The target was a MerR family transcriptional regulator from Nocardia: MTDGLLDIAEVADHTGLAPSALRFYEKRGLIAATGRNGLRRTYHPDILGRLALITCARGAGFTLAEIARFLRASPTDAELRTRMAEKANRLDEDIARLIRMRDSLRHASTCTHDPLVECPDFKSTFEPAAEPV

The starting design was a 93-residue minibinder: SEEDEIRAEVQKARDRLKEAYEANGNYLTEAAVRKIMNDLKAWVSKNHPQISDDDLDDVVGYVVQMSAGASWAQVEAMVIDLNALLLQILAEN

Predicted complex (target, then binder):
């Protein structure tokens, strides 16, 4: 009987996280079982949104301790907010690099120069730009 | 202390991860992460046999999932998490 609840294998299937990662998150207090089905722990489906948030924050380079603070953060945690702003700035730099690479690939896909590396538009895409500090 | 020893061994694993990452075009393969983590597991098993293999297998699985193909910033955060996890497991046993 699930009663709309998920067991650990179903959560893993929905999220792509291995059961070991889910057990680790529980040990670190980021998620919690909401009940039991016999001997198996069960989770409210709302856990899927929480796990998606954790995965996104990990992609930005937060530690699990920082994520735990984020999940219960108030506007008064100035140190955490500063760390968030710093990580956002690093992501802006990465986005700019990826945009330049995307534009270069799009240009190369339509360029008729032979060899392709002689295309002036292709060459200019790879030239370093002055980036904001 | 036992905590200092664990921090030192995690640092060695971090250094090996960085070497593998840089040697492979700034990329960590699952195989490289698993090799390095299995060596760390072997050390922990030898020096802290009270820690169960099941717990260590969960640590290895977590680190492999979180590090293979990850950016170096993500790996650095994961190393901090690994220290905290191993120290928590040690305190529980």
């Amino acid at each position: 009987m699930t009663d709309g609840l998920l067991d650990i294998a179903e959560v893993a299937d929905h999220t792509g996280l291995a059961p070991s990662a889910l057990r680790f998150y529980e040990k670190r207090g980021l998620i919690a079982a909401t009940g039991r089905n016999g001997l198996r722990r069960t989770y409210h489906p709302d856990i899927l949104g929480r796990l998606a948030l954790i995965t996104c924050a990990r992609g930005a380079g937060f530690t699990l301790a920082e994520i735990a603070r984020f999940l219960r953060a108030s506007p008064t945690d100035a140190e955490l907010r500063t760390r968030m702003a710093e990580k956002a700035n690093r992501l802006d730099e990465d986005i700019a690099r990826l945009i330049r690479m995307r534009d270069s690939l799009r240009h190369a896909s339509t360029c008729t120069h032979d060899p392709l590396v002689e295309c002036p538009d292709f060459k200019s895409t790879f030239e370093p730009a002055a980036e904001p500090v | 202390s036992e905590e200092d020893e664990i921090r030192a061994e995690v640092q060695k694993a971090r250094d090996r991860l960085k070497e593998a990452y840089e040697a492979n075009g700034n990329y960590l393969t699952e195989a490289a992460v698993r090799k390095i983590m299995n060596d760390l597991k072997a050390w922990v098993s030898k020096n802290h046999p009270q820690i169960s293999d099941d717990d260590l297998d969960d640590v290895v699985g977590y680190v492999v999932q979180m590090s293979a193909g990850a950016s170096w910033a993500q790996v650095e955060a994961m190393v901090i998490d690994l220290n905290a996890l191993l120290l928590q497991i040690l305190a529980e046993n």

The site comprised two patches of the target. One ran from a loop at Gly16–Ala18 into a helix bearing Ala21, Phe24, Tyr25 and the basic residues Arg23, Lys27 and Arg28. The other ran from Arg58 and Gly59 through a loop to Leu64, at the start of another helix. The binder met them with helices 3 and 4. All structures and outcomes here were computed, so each verdict reflects a prediction about the interface and not a measured affinity. Every mutation was in the binder, and each mutant was built on, and compared with, the best design so far.

Y62R replaced a helix 3 tyrosine that lay against target Ala21, Phe24 and Tyr25. The mutation was predicted to weaken binding greatly. The mutant could not be placed reliably on the target, probably because a flexible, charged side chain suited this nonpolar patch much less well than an aromatic ring.

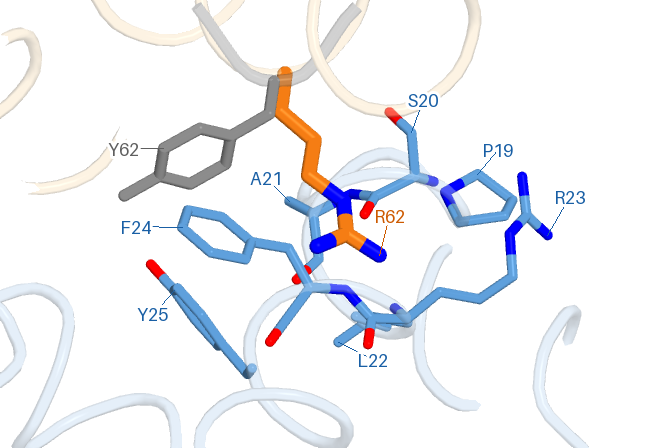
Y62R overlaid on the earlier pose near target Ala21, Phe24 and Tyr25, with the old side chain gray, the new one orange and target residues blue. Throughout, dashed lines are the polar contacts of just the one model drawn; the description keeps to bonds found in a majority of the models.

M78A shortened a helix 4 methionine that had no consistent contact with the target. Predicted affinity was essentially unchanged. Ala78 grazed target Arg58, which gained a salt bridge to binder Asp81 and lost its packing against binder Met66, changes that may have offset each other.

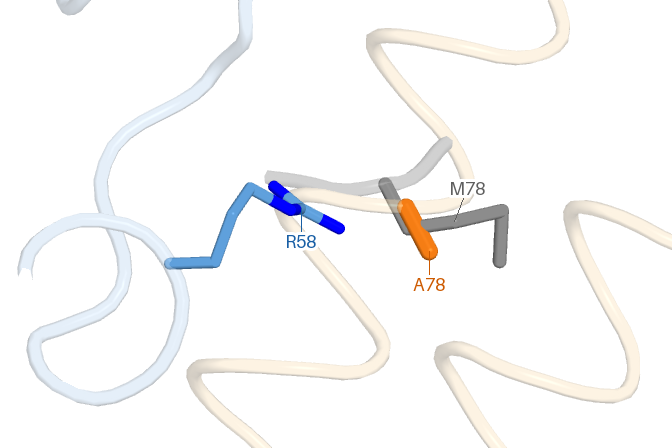
M78A beside target Arg58.

D81G removed the side chain of a helix 4 aspartate that contacted target Thr63 and Leu64 and hydrogen-bonded to the Leu64 backbone. The modelled interaction became far weaker, and no well-defined complex emerged. A carboxylate suits the exposed backbone NH groups at the start of a helix, and glycine presumably gave up that anchor.

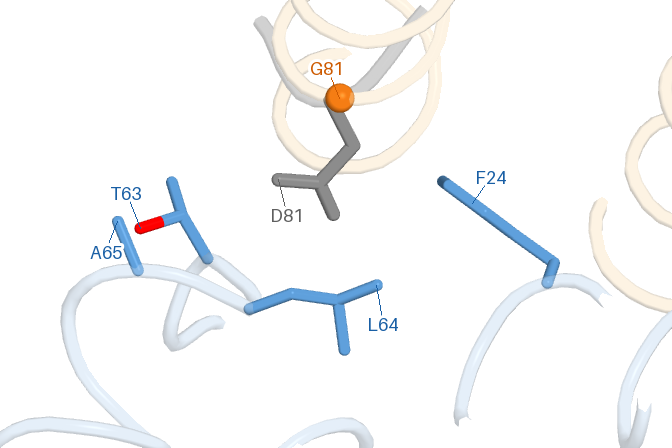
D81G overlaid on the earlier pose near target Phe24, Thr63 and Leu64.

Q74N/D81Q changed the same aspartate along with Gln74, which rested on target Gly59 from helix 4. This mutant was expected to be a much weaker binder, and its position on the target was uncertain. The longer, neutral Gln81 may have been a poor partner for the target backbone, although the two mutations were not separated.

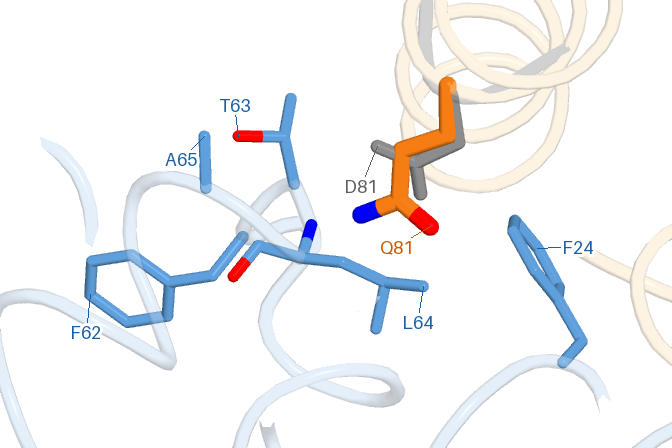
D81Q overlaid on the earlier pose near target Thr63, Leu64 and Ala65.

K35A/N83Q altered residues in helices 2 and 4, neither in regular contact with the target. The pair was computed to be neutral. Both new side chains also stayed clear of the interface, which probably explained the tolerance.

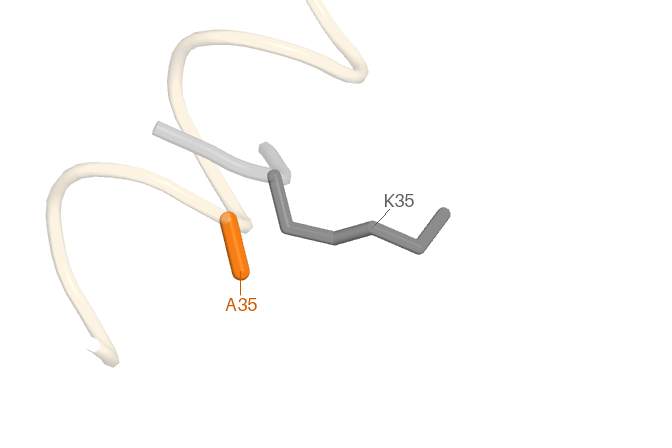
K35A, with no target residue near enough to be drawn.

A73S added a hydroxyl to a helix 4 residue that only brushed target Gly61. The modelled interaction stayed about as strong. Ser73 remained equally peripheral, and although binder Asp81 gained a salt bridge to target Arg58, this brought no evident benefit.

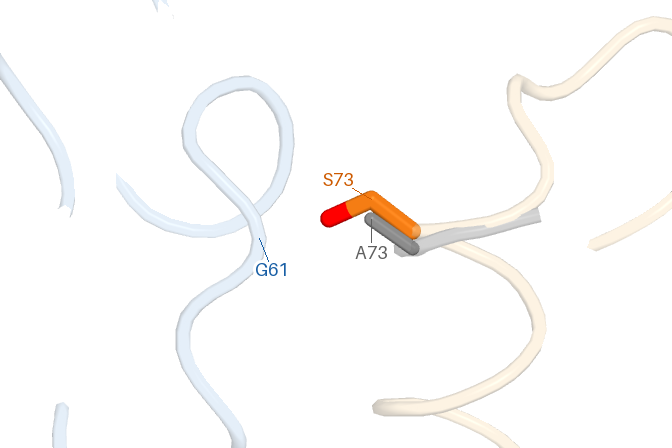
A73S beside target Gly61.

Y62F/Q88E removed the hydroxyl from the ring facing target Ala21, Phe24 and Tyr25, and replaced a helix 4 glutamine that hydrogen-bonded to target Arg28 and the Lys27 backbone. Predicted affinity held roughly steady. Binder Phe62 kept the same packing partners, while Glu88 traded the glutamine's contacts for a salt bridge to target Arg28. Unless the mutations compensated for each other, the ring mattered more than its hydroxyl.

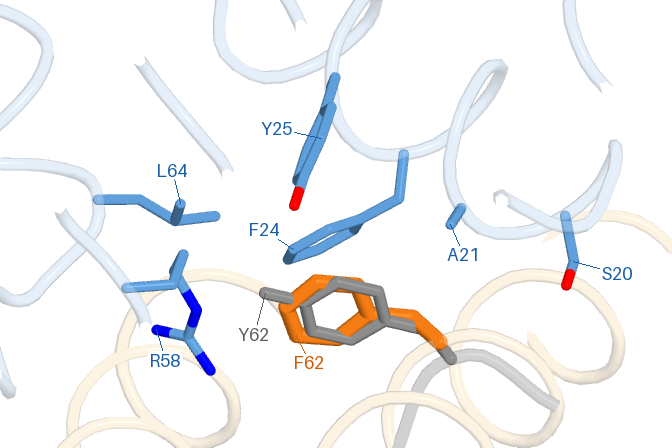
Y62F among target Ala21, Phe24, Tyr25, Arg58 and Leu64.

Y62H put an imidazole in place of that same tyrosine ring. The change was computed to be unfavorable, and it left the binding mode unresolved. Histidine is aromatic but smaller and more polar, suggesting that the patch around target Phe24 preferred a larger hydrophobic face.

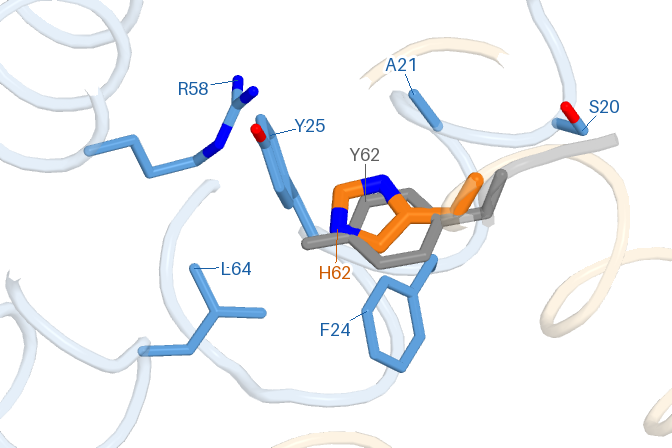
Y62H among target Ala21, Phe24, Tyr25, Arg58 and Leu64.

A84M enlarged a helix 4 alanine in marginal contact with target Arg28. Predicted affinity fell. There was no dependable model of the complex, but methionine may have been too bulky for the gap between helix 4 and the target.

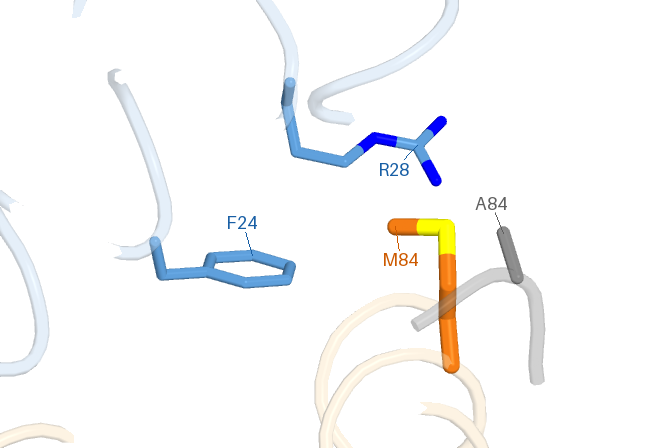
A84M near target Phe24 and Arg28.

I80V/E92R changed two helix 4 residues: Ile80 leaned on target Thr63, and Glu92 formed a salt bridge with target Lys27. Together they were predicted to weaken binding, and the mutant had no clear placement. Reduced packing, repulsion between Arg92 and the basic target helix, or both could have been responsible.

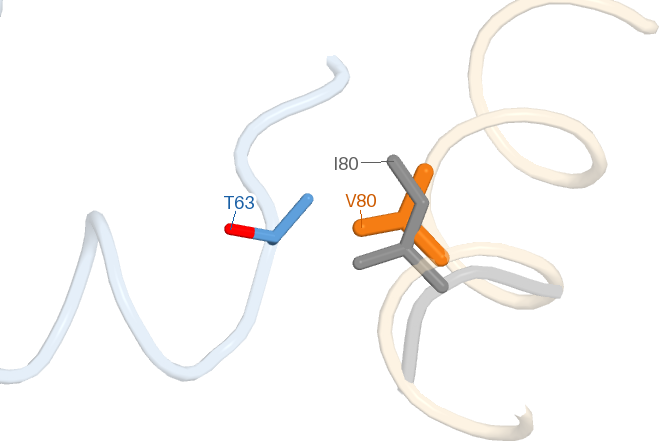
I80V beside target Thr63.

V59M/S71T, still made on the starting design, changed a helix 3 valine and a loop serine, both without persistent target contacts. The pair was predicted to strengthen binding and was carried forward. Met59 just reached target Phe24, Thr71 stayed off the interface, and binder Gln74 gained a hydrogen bond to the backbone of target Gly59. The longer reach of methionine was a plausible contributor, but neither mutation was tested alone.

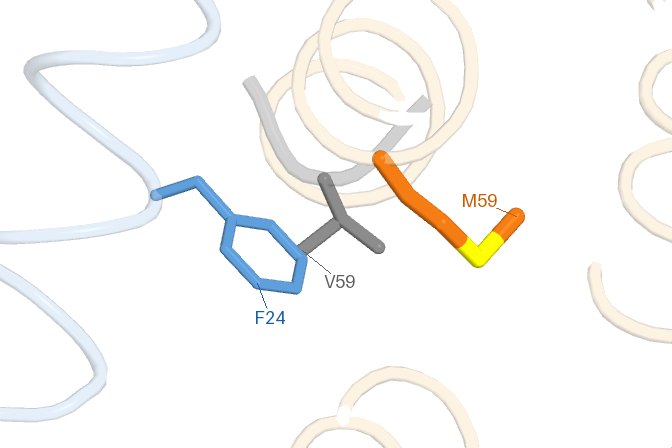
V59M beside target Phe24.

Q65I replaced a helix 3 glutamine that hydrogen-bonded to the backbone of target Gly16 and Ala18 and lay against Leu17 and Ala18. Predicted affinity fell sharply. Ile65 kept only the packing with Ala18, while binder Asp58 and Ile89 lost their packing with target Ser20 and Lys27, respectively. The exposed loop backbone apparently needed a polar partner, which a hydrocarbon side chain could not provide.

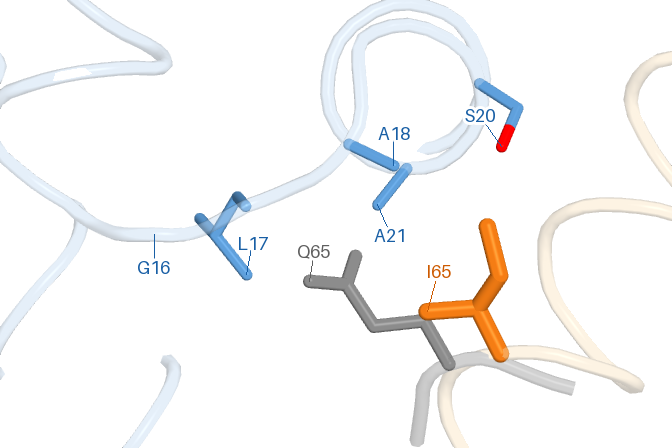
Q65I beside target Gly16, Leu17 and Ala18.

D81W introduced an indole where aspartate had contacted target Thr63 and bonded to the Leu64 backbone. The mutation was computed to be highly unfavorable. No trustworthy arrangement of the two proteins was found; tryptophan lacks the carboxylate and probably also crowded the site.

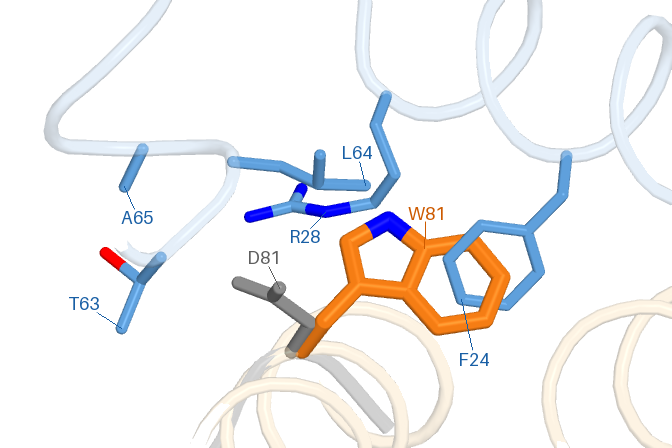
D81W overlaid on the earlier pose near target Phe24, Arg28, Thr63 and Leu64.

A8E/D81N combined a change in helix 1, at a residue outside the interface, with conversion of the aspartate facing target Leu64 to its amide. A far weaker binder was expected, and the complex was again poorly defined. Asparagine nearly matches aspartate in size, so the result pointed to a need for the negative charge, though an effect of Glu8 could not be excluded.

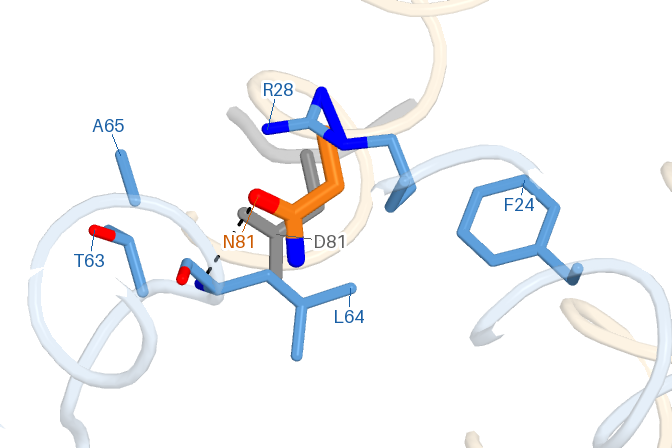
D81N near target Phe24, Arg28, Thr63 and Leu64.

L82A trimmed a helix 4 leucine that lightly touched target Phe24. The modelled interaction grew stronger, and the mutation joined V59M/S71T in the best design so far. Ala82 itself remained in slight contact, but binder Met59 now packed against target Phe24 and binder Met66 against target Leu17. Removing bulk may have let these side chains settle closer to the target.

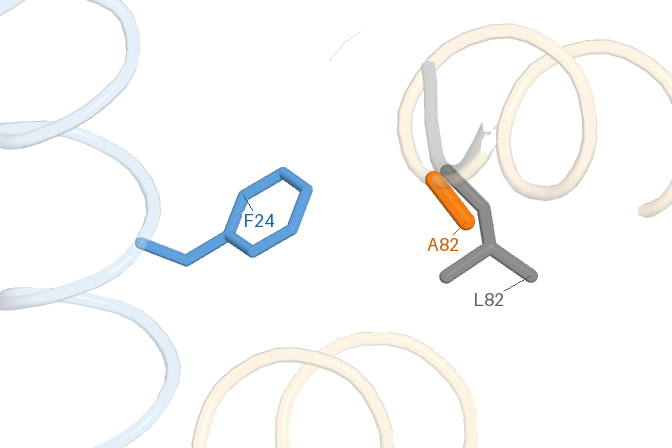
L82A beside target Phe24.

S52K/I89L changed a loop serine with no stable target contact and a helix 4 isoleucine that lay against target Lys27. Binding was predicted to stay about the same. Lys52 remained uninvolved, and Leu89 only skimmed Lys27, which gained a salt bridge to binder Glu92. That ion pair may have made up for the looser packing, and the mutations were not retained.

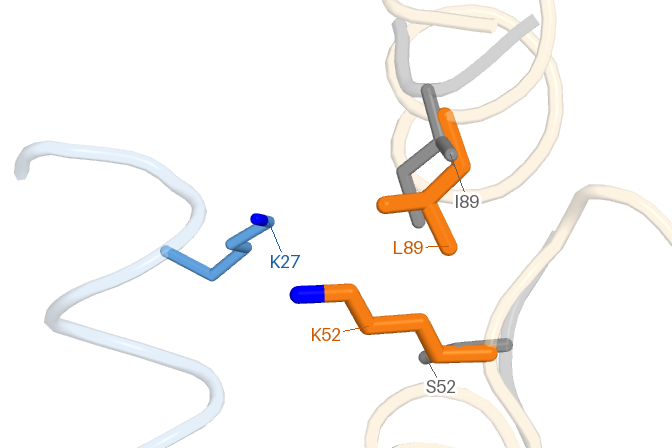
I89L and S52K, with the previous binder overlaid on the new pose and target Lys27 drawn.

M59G removed the methionine side chain that now rested on target Phe24. It was predicted to weaken binding severely. The new glycine scarcely reached Phe24, and binder Asp58 and Ile89 lost their packing with target Ser20 and Lys27, although binder Asp55 and Asp58 gained contacts with Lys27. Lost hydrophobic cover for Phe24 was a likely cause, perhaps compounded by the tendency of glycine to destabilize helices.

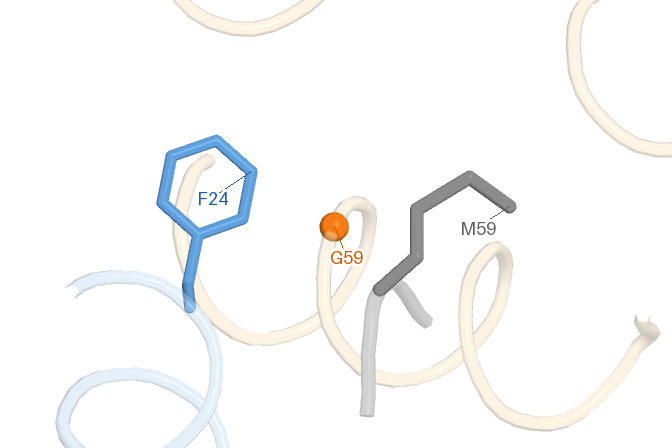
M59G beside target Phe24.

M78A was tested again, now on V59M/S71T/L82A, where Met78 made glancing contact with target Arg58. Predicted affinity rose, and the mutation was kept. Ala78 touched Arg58 just as lightly, but binder Gln74 gained a backbone hydrogen bond to that arginine, while binder Gln65 and Met66 lost packing with target Ala18 and Leu17, respectively. Helix 4 may have seated differently, although these mixed contact changes did not fully explain why a previously neutral mutation now helped.

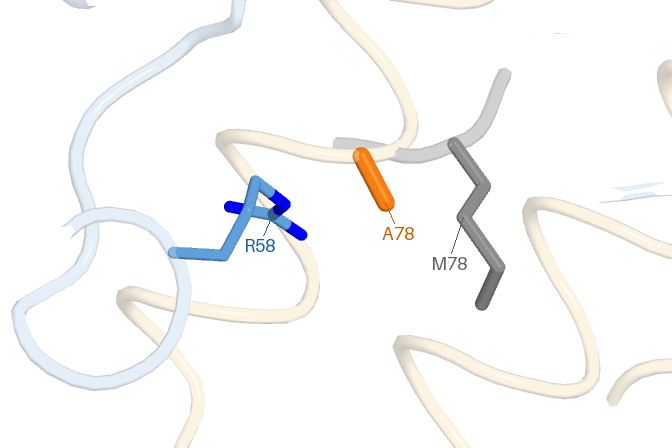
M78A beside target Arg58.

The best design overall was V59M/S71T/M78A/L82A, which had a confidently modelled interface and was expected to be a far stronger binder than the start: SEEDEIRAEVQKARDRLKEAYEANGNYLTEAAVRKIMNDLKAWVSKNHPQISDDDLDDMVGYVVQMSAGATWAQVEAAVIDANALLLQILAEN

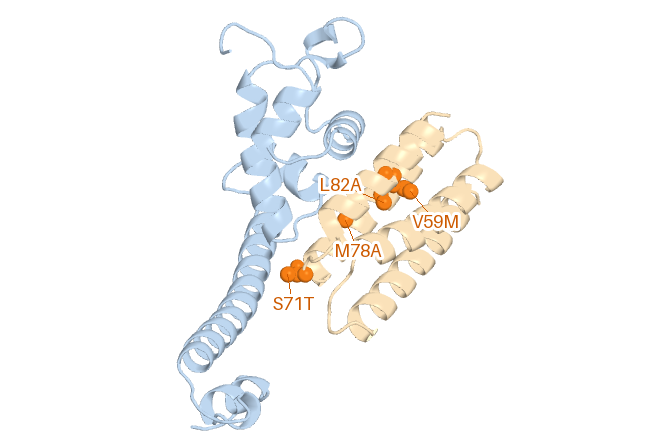
The final complex, with the target pale blue, the binder pale orange and the side chains that differ from the start shown as orange spheres.

Taken together, the predictions favored a binder that covered the nonpolar patch around target Phe24 and hydrogen-bonded to the exposed backbone nearby. In helix 3, this meant a large hydrophobic aromatic ring at position 62 (tyrosine, or apparently phenylalanine), a long nonpolar side chain such as Met59 to reach Phe24, and Gln65 to engage the backbone of target Gly16 and Ala18. In helix 4, it meant Asp81, which in the final model bonded to the backbone of target Leu64 and formed a salt bridge with target Arg58; every mutant lacking it fared far worse.

Around these anchors, the predictions favored alanine at binder positions 82 and 84, and at 78 once the other retained mutations were present. Acidic and polar binder residues, including Asp55, Asp58 and Gln88, complemented the basic edge formed by target Arg23, Lys27 and Arg28. They disfavored a charged or smaller polar residue at binder position 62, isoleucine at 65, glycine at 59, added bulk at 84 and a shorter side chain at 80 combined with a positive charge at 92.